Tuning a helical minibinder against a bis(5'-nucleosyl)-tetraphosphatase

How can a helical binder cover exposed hydrophobic side chains while accommodating the charges and backbone groups around them? That was the problem posed by this strand-rich site on the asymmetrical bis(5'-nucleosyl)-tetraphosphatase from the Parcubacteria group. All structures and binding effects here came from computation, not experiment.

Target sequence: MPSQISAGIVIFRRTKEGIKFLFLYHGRGYWNFPKGKIESRERSLETAFREVSEETGLRRRDLKILSGFKVYDRYFFVQGKDKISKLVIFFLAETNRSHIRVSHEHEGYAWFNFREIMKVLKHKNTQLILKKAYEYLKKTEGNNEKPKEEAQVKEAFPVEKMENPTA

Starting binder sequence: MKTFEELADELEELIEEFILNIDERSGEELLERFENLVSLFIELVERAGDDEDEADEIEEFFEVLIFIFEIIKIKFEEDKKR

This is the structural model for those sequences.
Amino acid sequence: MPSQISAGIVIFRRTKEGIKFLFLYHGRGYWNFPKGKIESRERSLETAFREVSEETGLRRRDLKILSGFKVYDRYFFVQGKDKISKLVIFFLAETNRSHIRVSHEHEGYAWFNFREIMKVLKHKNTQLILKKAYEYLKKTEGNNEKPKEEAQVKEAFPVEKMENPTA
Amino acid sequence: MKTFEELADELEELIEEFILNIDERSGEELLERFENLVSLFIELVERAGDDEDEADEIEEFFEVLIFIFEIIKIKFEEDKKR
């Protein structure tokens, strides 16, 4: 049985409207966190920083890791004849940078508050990871501010406006 | 005596090594390694205090161990089909 192990970062920033989370658009209504496969001799955090840099342009110095947060996404999927086991290690980081340079593999990006993104996420696994990040932020900072109800998606790529040619 | 943090780091490393080598190993070999993961996890639980972050981390590891056991069951089924 083939296996994959990846690492990524749930990235947030604090705004006047509250906490916003970074999501990358993969087409066909799929939003995800920046992540990628662990290469030989890498530990998961090194991979997470490298993949975030490649996919978003955010560098290690742009990110403040919250050291008390590490969660694991786990699932099986089928590719051709193979059932593949996958583990993804997610870290949590704050950034002050709102401008993202998306790699060509992604069709766009947006910053969502928790309620906005929960309405459009299709995968329960992605929802669960985000819920854990959101709950962690509420516990550790005493940060219980919810954004005011504004449809403030970054001007770049709201879900409803994206074409899905898929690369 | 290792701290909770040191045990957690060690367990994370062994989990990563486990996942990276699933395809190359038999169900029996994976089961031997799983026993080491469980032993280290038990030690981690014994070292935990009344810290909510430590409890959350234990729950994360427990869910990963459940996932690893499912992998081992599948590998034994694949081995039987050969």

The 82-residue binder met the target with helices 1 and 3. Each candidate carried substitutions in the binder and was compared with the current lead, initially the starting design.

1. D23F/I71T changed Asp23, which hydrogen-bonded to the target's Met1 backbone, and Ile71, which lay against target Met1, Phe76 and Ser85. Predicted affinity was much lower. Phe23 only grazed the target and Thr71 kept just Met1, so lost hydrophobic coverage may have contributed.

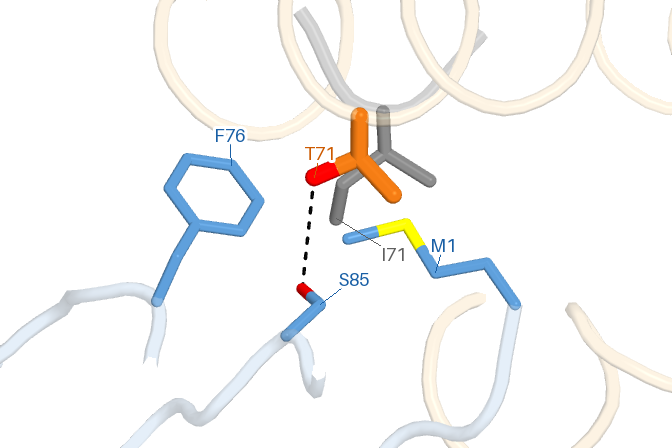
I71T beside target Met1, Phe76 and Ser85, with the old side chain gray, the new one orange and target residues blue. Dashes in these pictures mark polar contacts in a single prediction; the text counts only contacts that most of the models share.

2. L20Y/E63R/F67S replaced Leu20, next to target Ile5; Glu63, paired with target Arg74; and Phe67, spanning target Arg74, Tyr75, Phe76, Ser85 and Lys86. Predicted binding was far weaker. No reliable complex emerged, though removing the ring and placing like charges together were plausible causes.

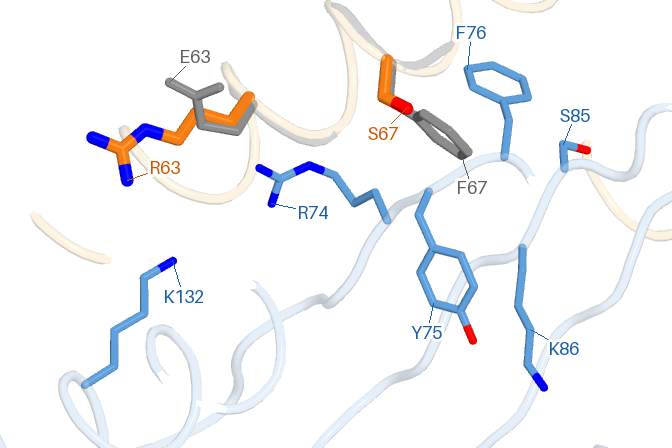
F67S and E63R overlaid on the earlier pose, near target Arg74 and Phe76.

3. E16I/L20H/I74V altered Glu16, which touched target Ile5 and Ile89 and paired with Arg43; Leu20, beside target Ile5; and Ile74, against target Met1, Phe76 and Lys83. This candidate was expected to be a much stronger binder and became the current lead. Ile16 nestled among the target's Ile5, Ile38 and Ile89, His20 hydrogen-bonded to its Ile38 backbone, and Val74 kept only Met1. Removing a charge from a greasy patch probably helped, although no substitution was isolated.

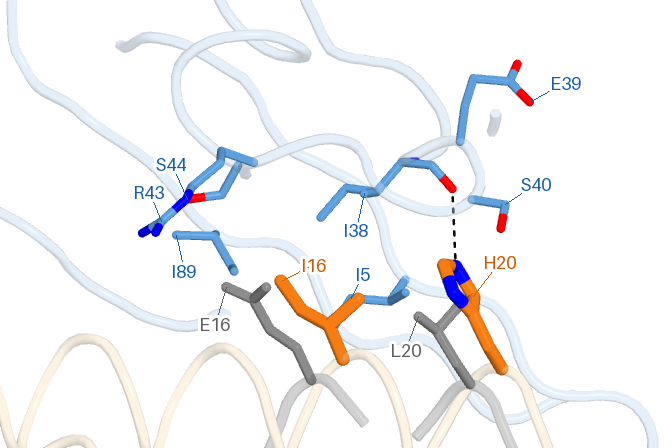
E16I and L20H with target Ile5, Ile38, Arg43 and Ile89.

4. E13D/D23V/E78Q involved Glu13 and Asp23, now grazing the target's Arg43 and N-terminus respectively, and Glu78, hydrogen-bonded to its Met1 backbone. Predicted affinity was essentially unchanged, and the lead stayed. Binder Asp13 and Asp9 gained salt bridges to target Arg43 while Gln78 lost the hydrogen bond, changes that were either minor or offsetting.

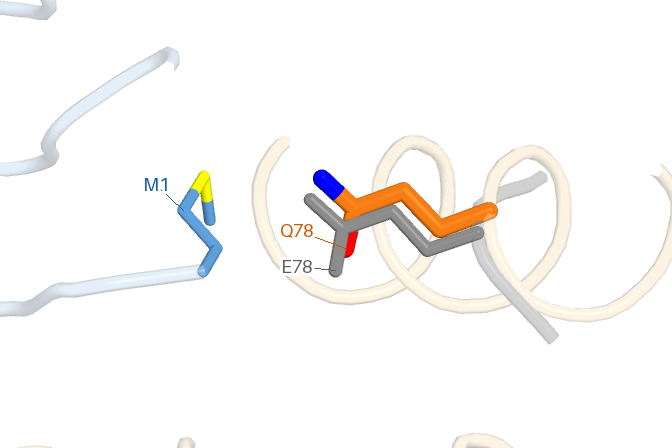
E78Q beside target Met1, with the old binder overlaid on the new pose.

5. I19F/D56A replaced Ile19, resting on target Ser3, Gln4 and Ile5, and Asp56, paired with target Lys139. Predicted binding was stronger, and both were carried forward. Phe19 reached target Ile5 and Leu87 and made a backbone hydrogen bond to Ser3, while Ala56 had no lasting contact. The larger ring may have covered the hydrophobic surface better.

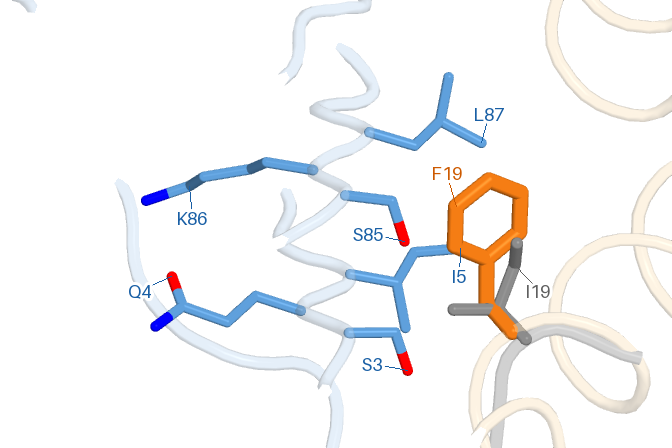
I19F with target Ser3, Ile5 and Leu87.

6. In E60W/E78S, the outgoing Glu60 hydrogen-bonded to the target's Tyr72 backbone and paired with its Lys132, while Glu78 held its Met1. The pair was predicted to weaken binding greatly. Trp60 touched only target Lys70, and Ser78 disengaged. Since candidate 4 had tolerated losing the hydrogen bond at 78, Glu60 seemed the costlier loss.

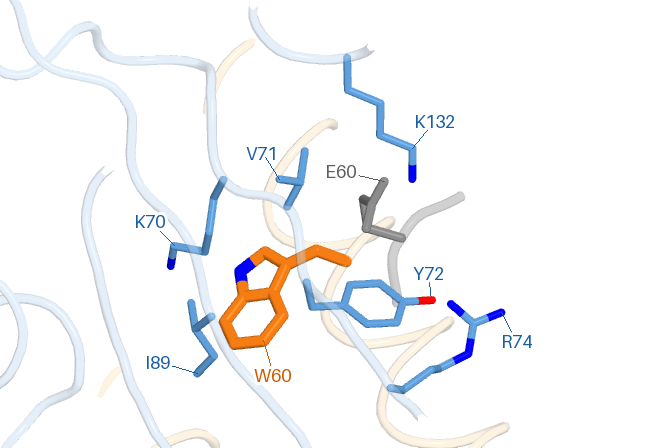
E60W with target Lys70, Tyr72 and Lys132.

7. E13Q/D23E/E57L changed Glu13, then paired with target Arg43; Asp23, again hydrogen-bonded to target Met1; and Glu57, which had no stable partner. Predicted affinity was higher, making this the current lead. Gln13 leaned on the target's Arg43, Glu23 met its Pro2, and Leu57 brushed its Lys70 and Tyr72. These contacts did not readily explain the gain.

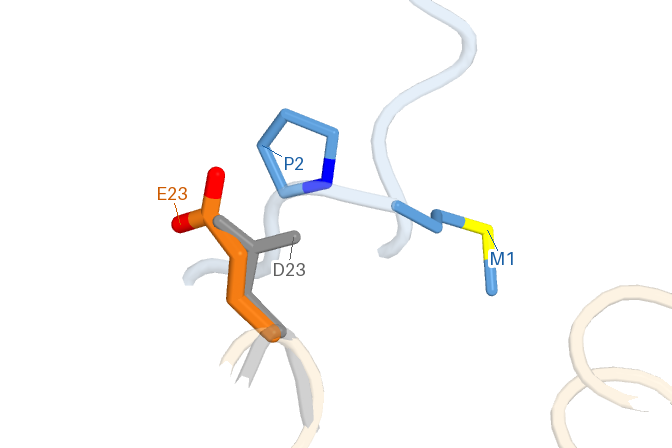
D23E beside target Met1 and Pro2.

8. E12K/D53S/F67N replaced Glu12, which hydrogen-bonded to target Ser44 and Tyr72 and paired with Lys70; Asp53, hydrogen-bonded to target Tyr136; and the broadly engaged Phe67. A far weaker binder was expected. The binder sat differently, with none of the new residues holding contact. Reversing the charge facing target Lys70 and losing the ring probably both hurt.

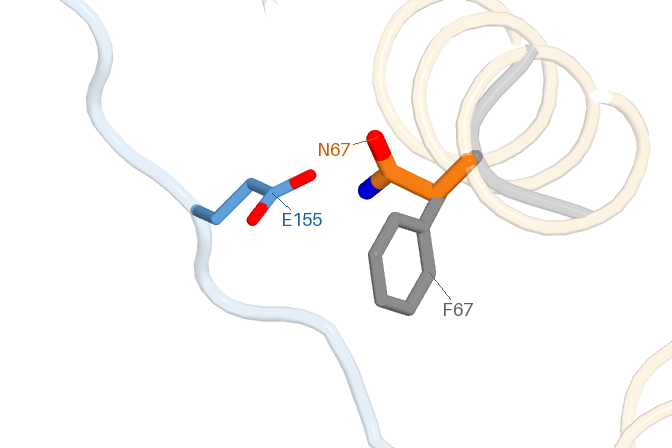
F67N and target Glu155, with the old binder overlaid on the new pose.

9. I22A/F76H shortened Ile22, which touched target Ser3, and exchanged the binder's own Phe76, which had no consistent contact. Predicted binding was about the same, so neither was kept. Ala22 skimmed target Ser3 and His76 remained unengaged, suggesting that both positions were peripheral.

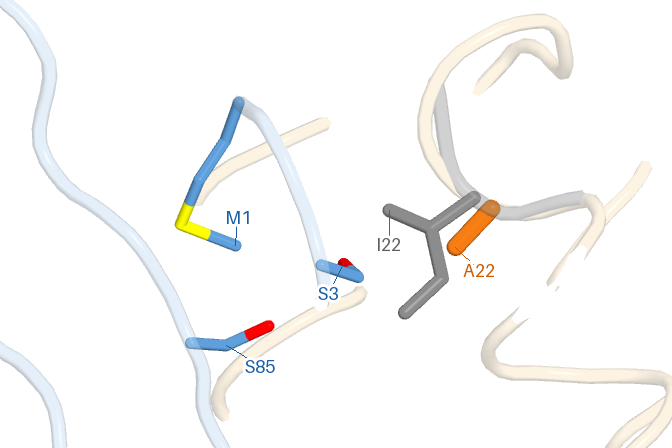
I22A near target Met1, Ser3 and Ser85.

10. E12Y/D53Y/F61L exchanged Glu12 and Asp53, with their hydrogen bonds to target Ser44, Tyr72 and Tyr136, and Phe61, adjoining target Tyr72. Predicted affinity was sharply lower. The binder shifted, both new tyrosines met target Arg43, and Leu61 lost contact. Binder Ile16 also left target Ile5 and Ile89, suggesting that the original residues had helped align the helices.

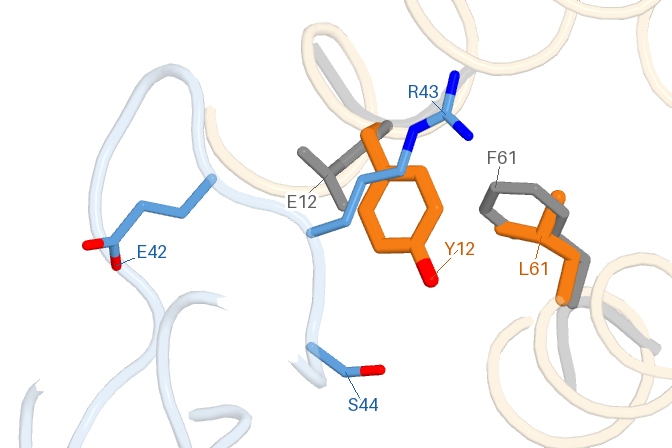
E12Y and F61L near target Arg43 and Ser44, with the old binder overlaid on the new pose.

11. E12A/F19M/E63I changed Glu12, partner of target Lys70; Phe19, over target Ile5 and Leu87; and Glu63, alongside target Arg74. Together they were predicted to weaken binding severely. The binder's placement was uncertain, but alanine could not have reproduced Glu12's polar bonds.

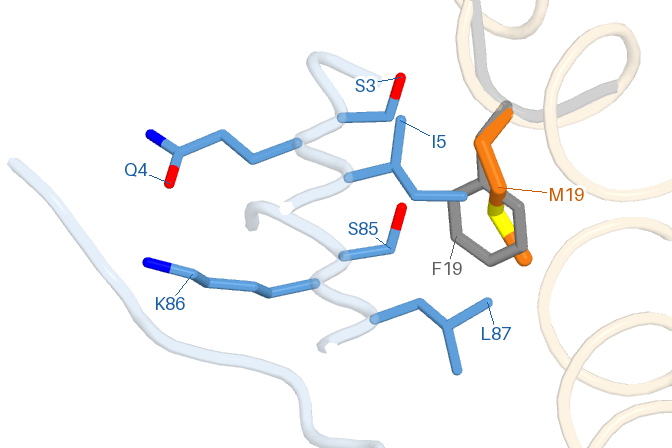
F19M overlaid on the earlier pose, near target Ser3, Ile5 and Leu87.

12. D53S/E60Y/F67M acted along helix 3, where the original residues engaged target Tyr136, Lys132 and the surface around Phe76, respectively. Predicted binding was much weaker. Without a trustworthy model of the complex, the cost could not be divided between the lost carboxylates and the lost ring.

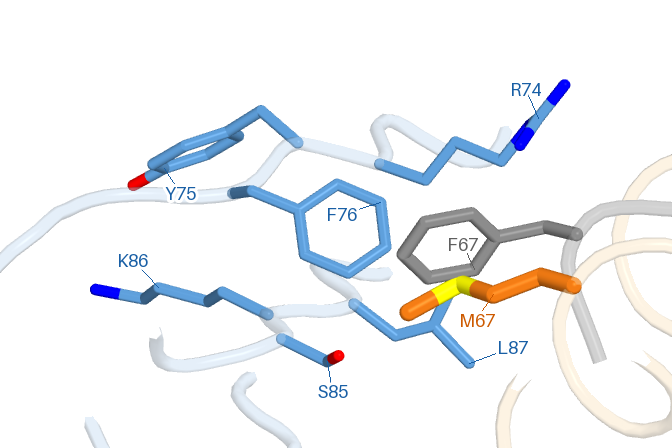
F67M with target Arg74, Phe76 and Ser85.

13. D9E/I16F/V74A altered Asp9, paired with target Arg43; Ile16, among target Ile5, Ile38 and Ile89; and Val74, touching target Met1. This candidate was expected to be a much weaker binder. No dependable binding arrangement was found, although phenylalanine may have been too bulky for position 16.

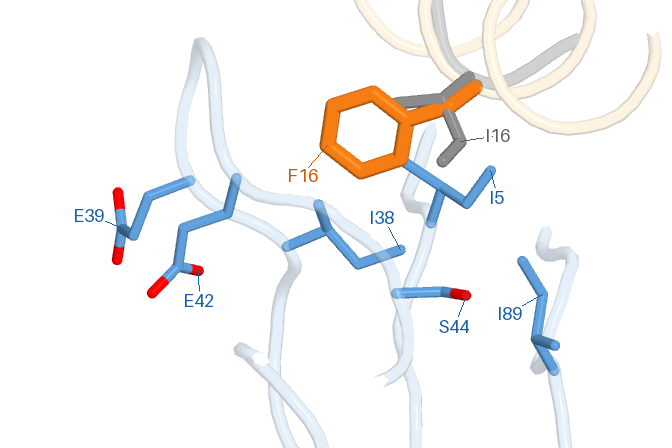
I16F overlaid on the earlier pose, near target Ile5, Ile38 and Ile89.

14. E12N/L57I exchanged Glu12, bonded to target Ser44, Lys70 and Tyr72, and Leu57, in light contact with target Lys70 and Tyr72. Predicted affinity was far lower, and the binding mode was unresolved. Shorter, neutral asparagine probably could not stand in for glutamate, though isoleucine's poorer fit to a helix may also have mattered.

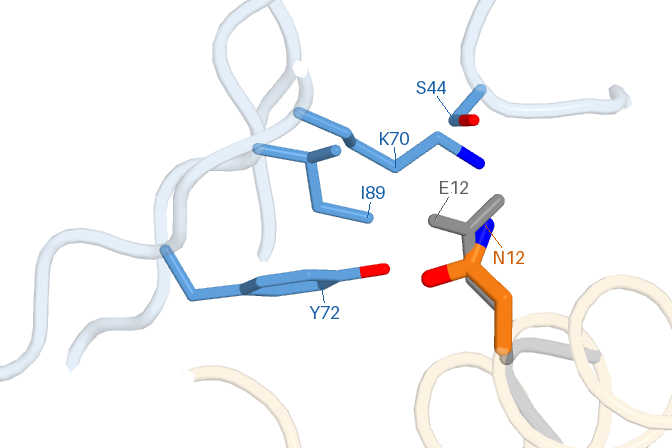
E12N overlaid on the earlier pose, near target Ser44, Lys70 and Tyr72.

15. D53M/I71W/K75F replaced Asp53, hydrogen-bonded to target Tyr136; Ile71, against target Met1, Phe76 and Ser85; and Lys75, grazing target Met1. Predicted binding was much weaker. Met53 touched the target's Tyr136 without the hydrogen bond, Phe75 disengaged, and Trp71 kept only Met1, as threonine had. Position 71 apparently needed a particular shape more than bulk.

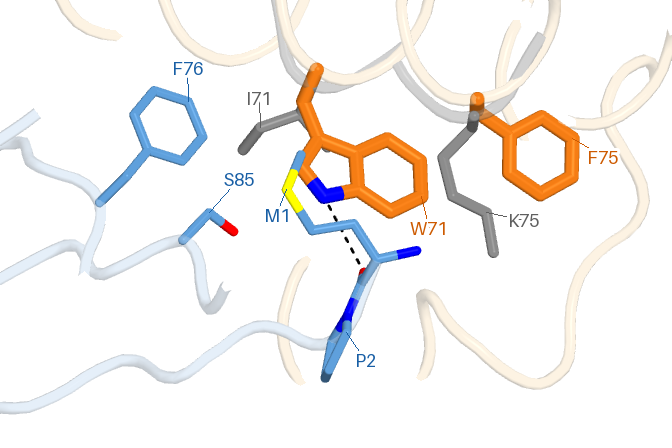
I71W and K75F near target Met1, Phe76 and Ser85.

16. E60K/F67W/E70I changed Glu60, paired with target Lys132, along with Phe67 and Glu70, both touching target Phe76. The combination was predicted to weaken binding greatly. Ile70 kept its contact, but Lys60 traded the salt bridge for a hydrogen bond to the target's Lys70 backbone, and Trp67 lost target Ser85 and Lys86. Charge reversal and altered ring fit were both likely costs.

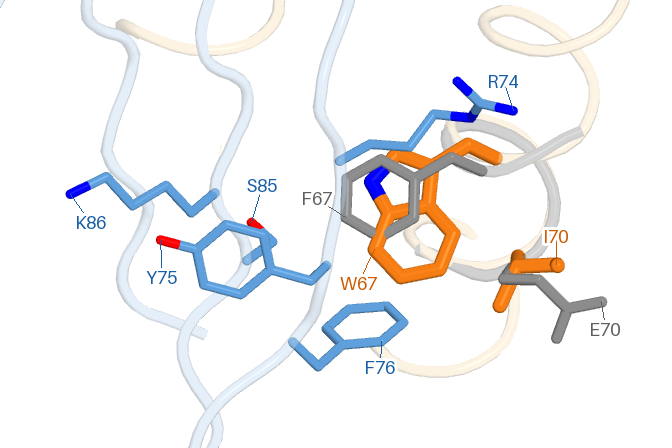
F67W and E70I with target Arg74, Phe76 and Ser85.

17. D9Q/Q13Y/F67W substituted Asp9 and Gln13, both contacting target Arg43, and Phe67, lying across the target's strands. Predicted affinity was lower. Gln9 lost the salt bridge, Tyr13 stayed against target Arg43, and Trp67 again missed target Ser85 and Lys86. The milder decline suggested that tryptophan explained only part of candidate 16's loss.

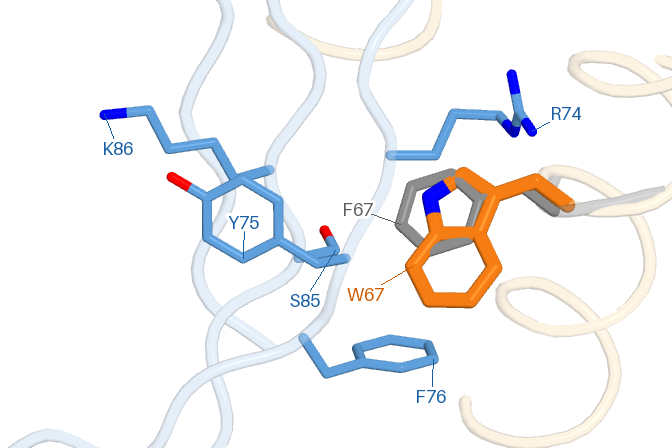
F67W with target Arg74, Tyr75, Phe76, Ser85 and Lys86.

18. H20L/E63G/K80L changed His20, hydrogen-bonded to the target's Ile38 backbone; Glu63, beside target Arg74; and the unengaged Lys80. Predicted binding was little changed, and the lead was retained. Leu20 touched only target Ile5, Gly63 made a backbone hydrogen bond to target Arg74, and Leu80 stayed clear. His20 thus appeared dispensable, pointing indirectly to Ile16 as a source of candidate 3's gain.

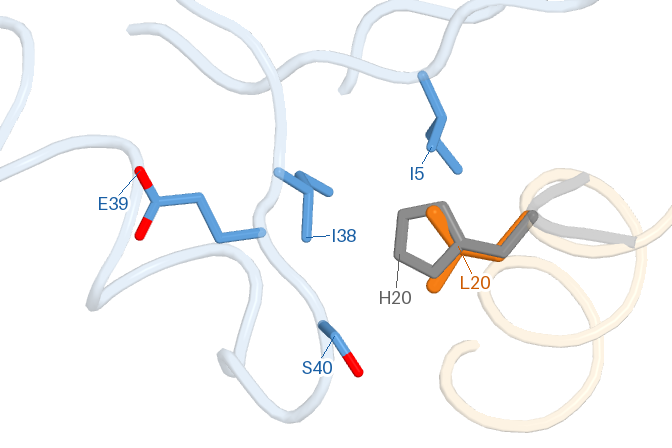
H20L with target Ile5 and Ile38.

The best design overall was candidate 7, carrying E13Q/E16I/I19F/L20H/D23E/D56A/E57L/I74V. It had a confidently modelled interface and was expected to be a much stronger binder than the starting design.

Final binder sequence: MKTFEELADELEQLIIEFFHNIEERSGEELLERFENLVSLFIELVERAGDDEDEAALIEEFFEVLIFIFEIIKVKFEEDKKR

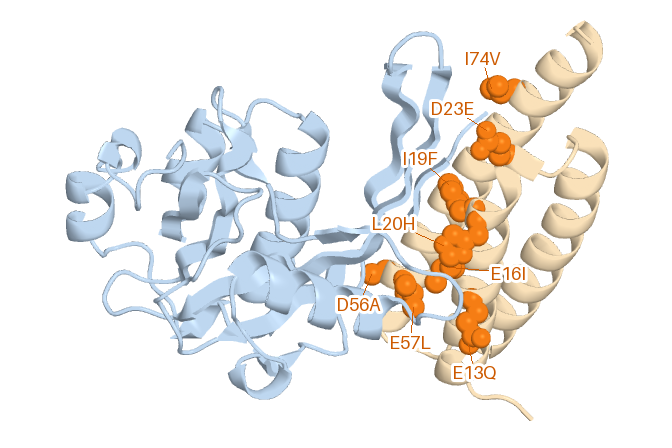
The final complex, with the target pale blue, the binder pale orange and side chains differing from the start as orange spheres.

For this target, the predictions favored well-fitted hydrophobic side chains held between specific acidic anchors, though substitutions always came in groups and individual roles remained inferences. On helix 1, the binder's Ile16 and Phe19 covered the target's Ile5, Ile38, Leu87 and Ile89. On helix 3, its Phe67 and Ile71 fitted the surface around target Phe76 and Ser85. The favored anchors were binder Glu12, facing target Ser44, Lys70 and Tyr72, and binder Glu60, facing target Tyr72 and Lys132. Binder Asp53, by target Tyr136, was possibly another.

Binder positions 13, 20, 22, 23, 63 and 78 tolerated some variation, and not every salt bridge needed preserving. The predictions argued against neutralizing or reversing the charges at 12 and 60, placing a bulky ring at 16, or exchanging Phe67 and Ile71 for either smaller residues or tryptophan.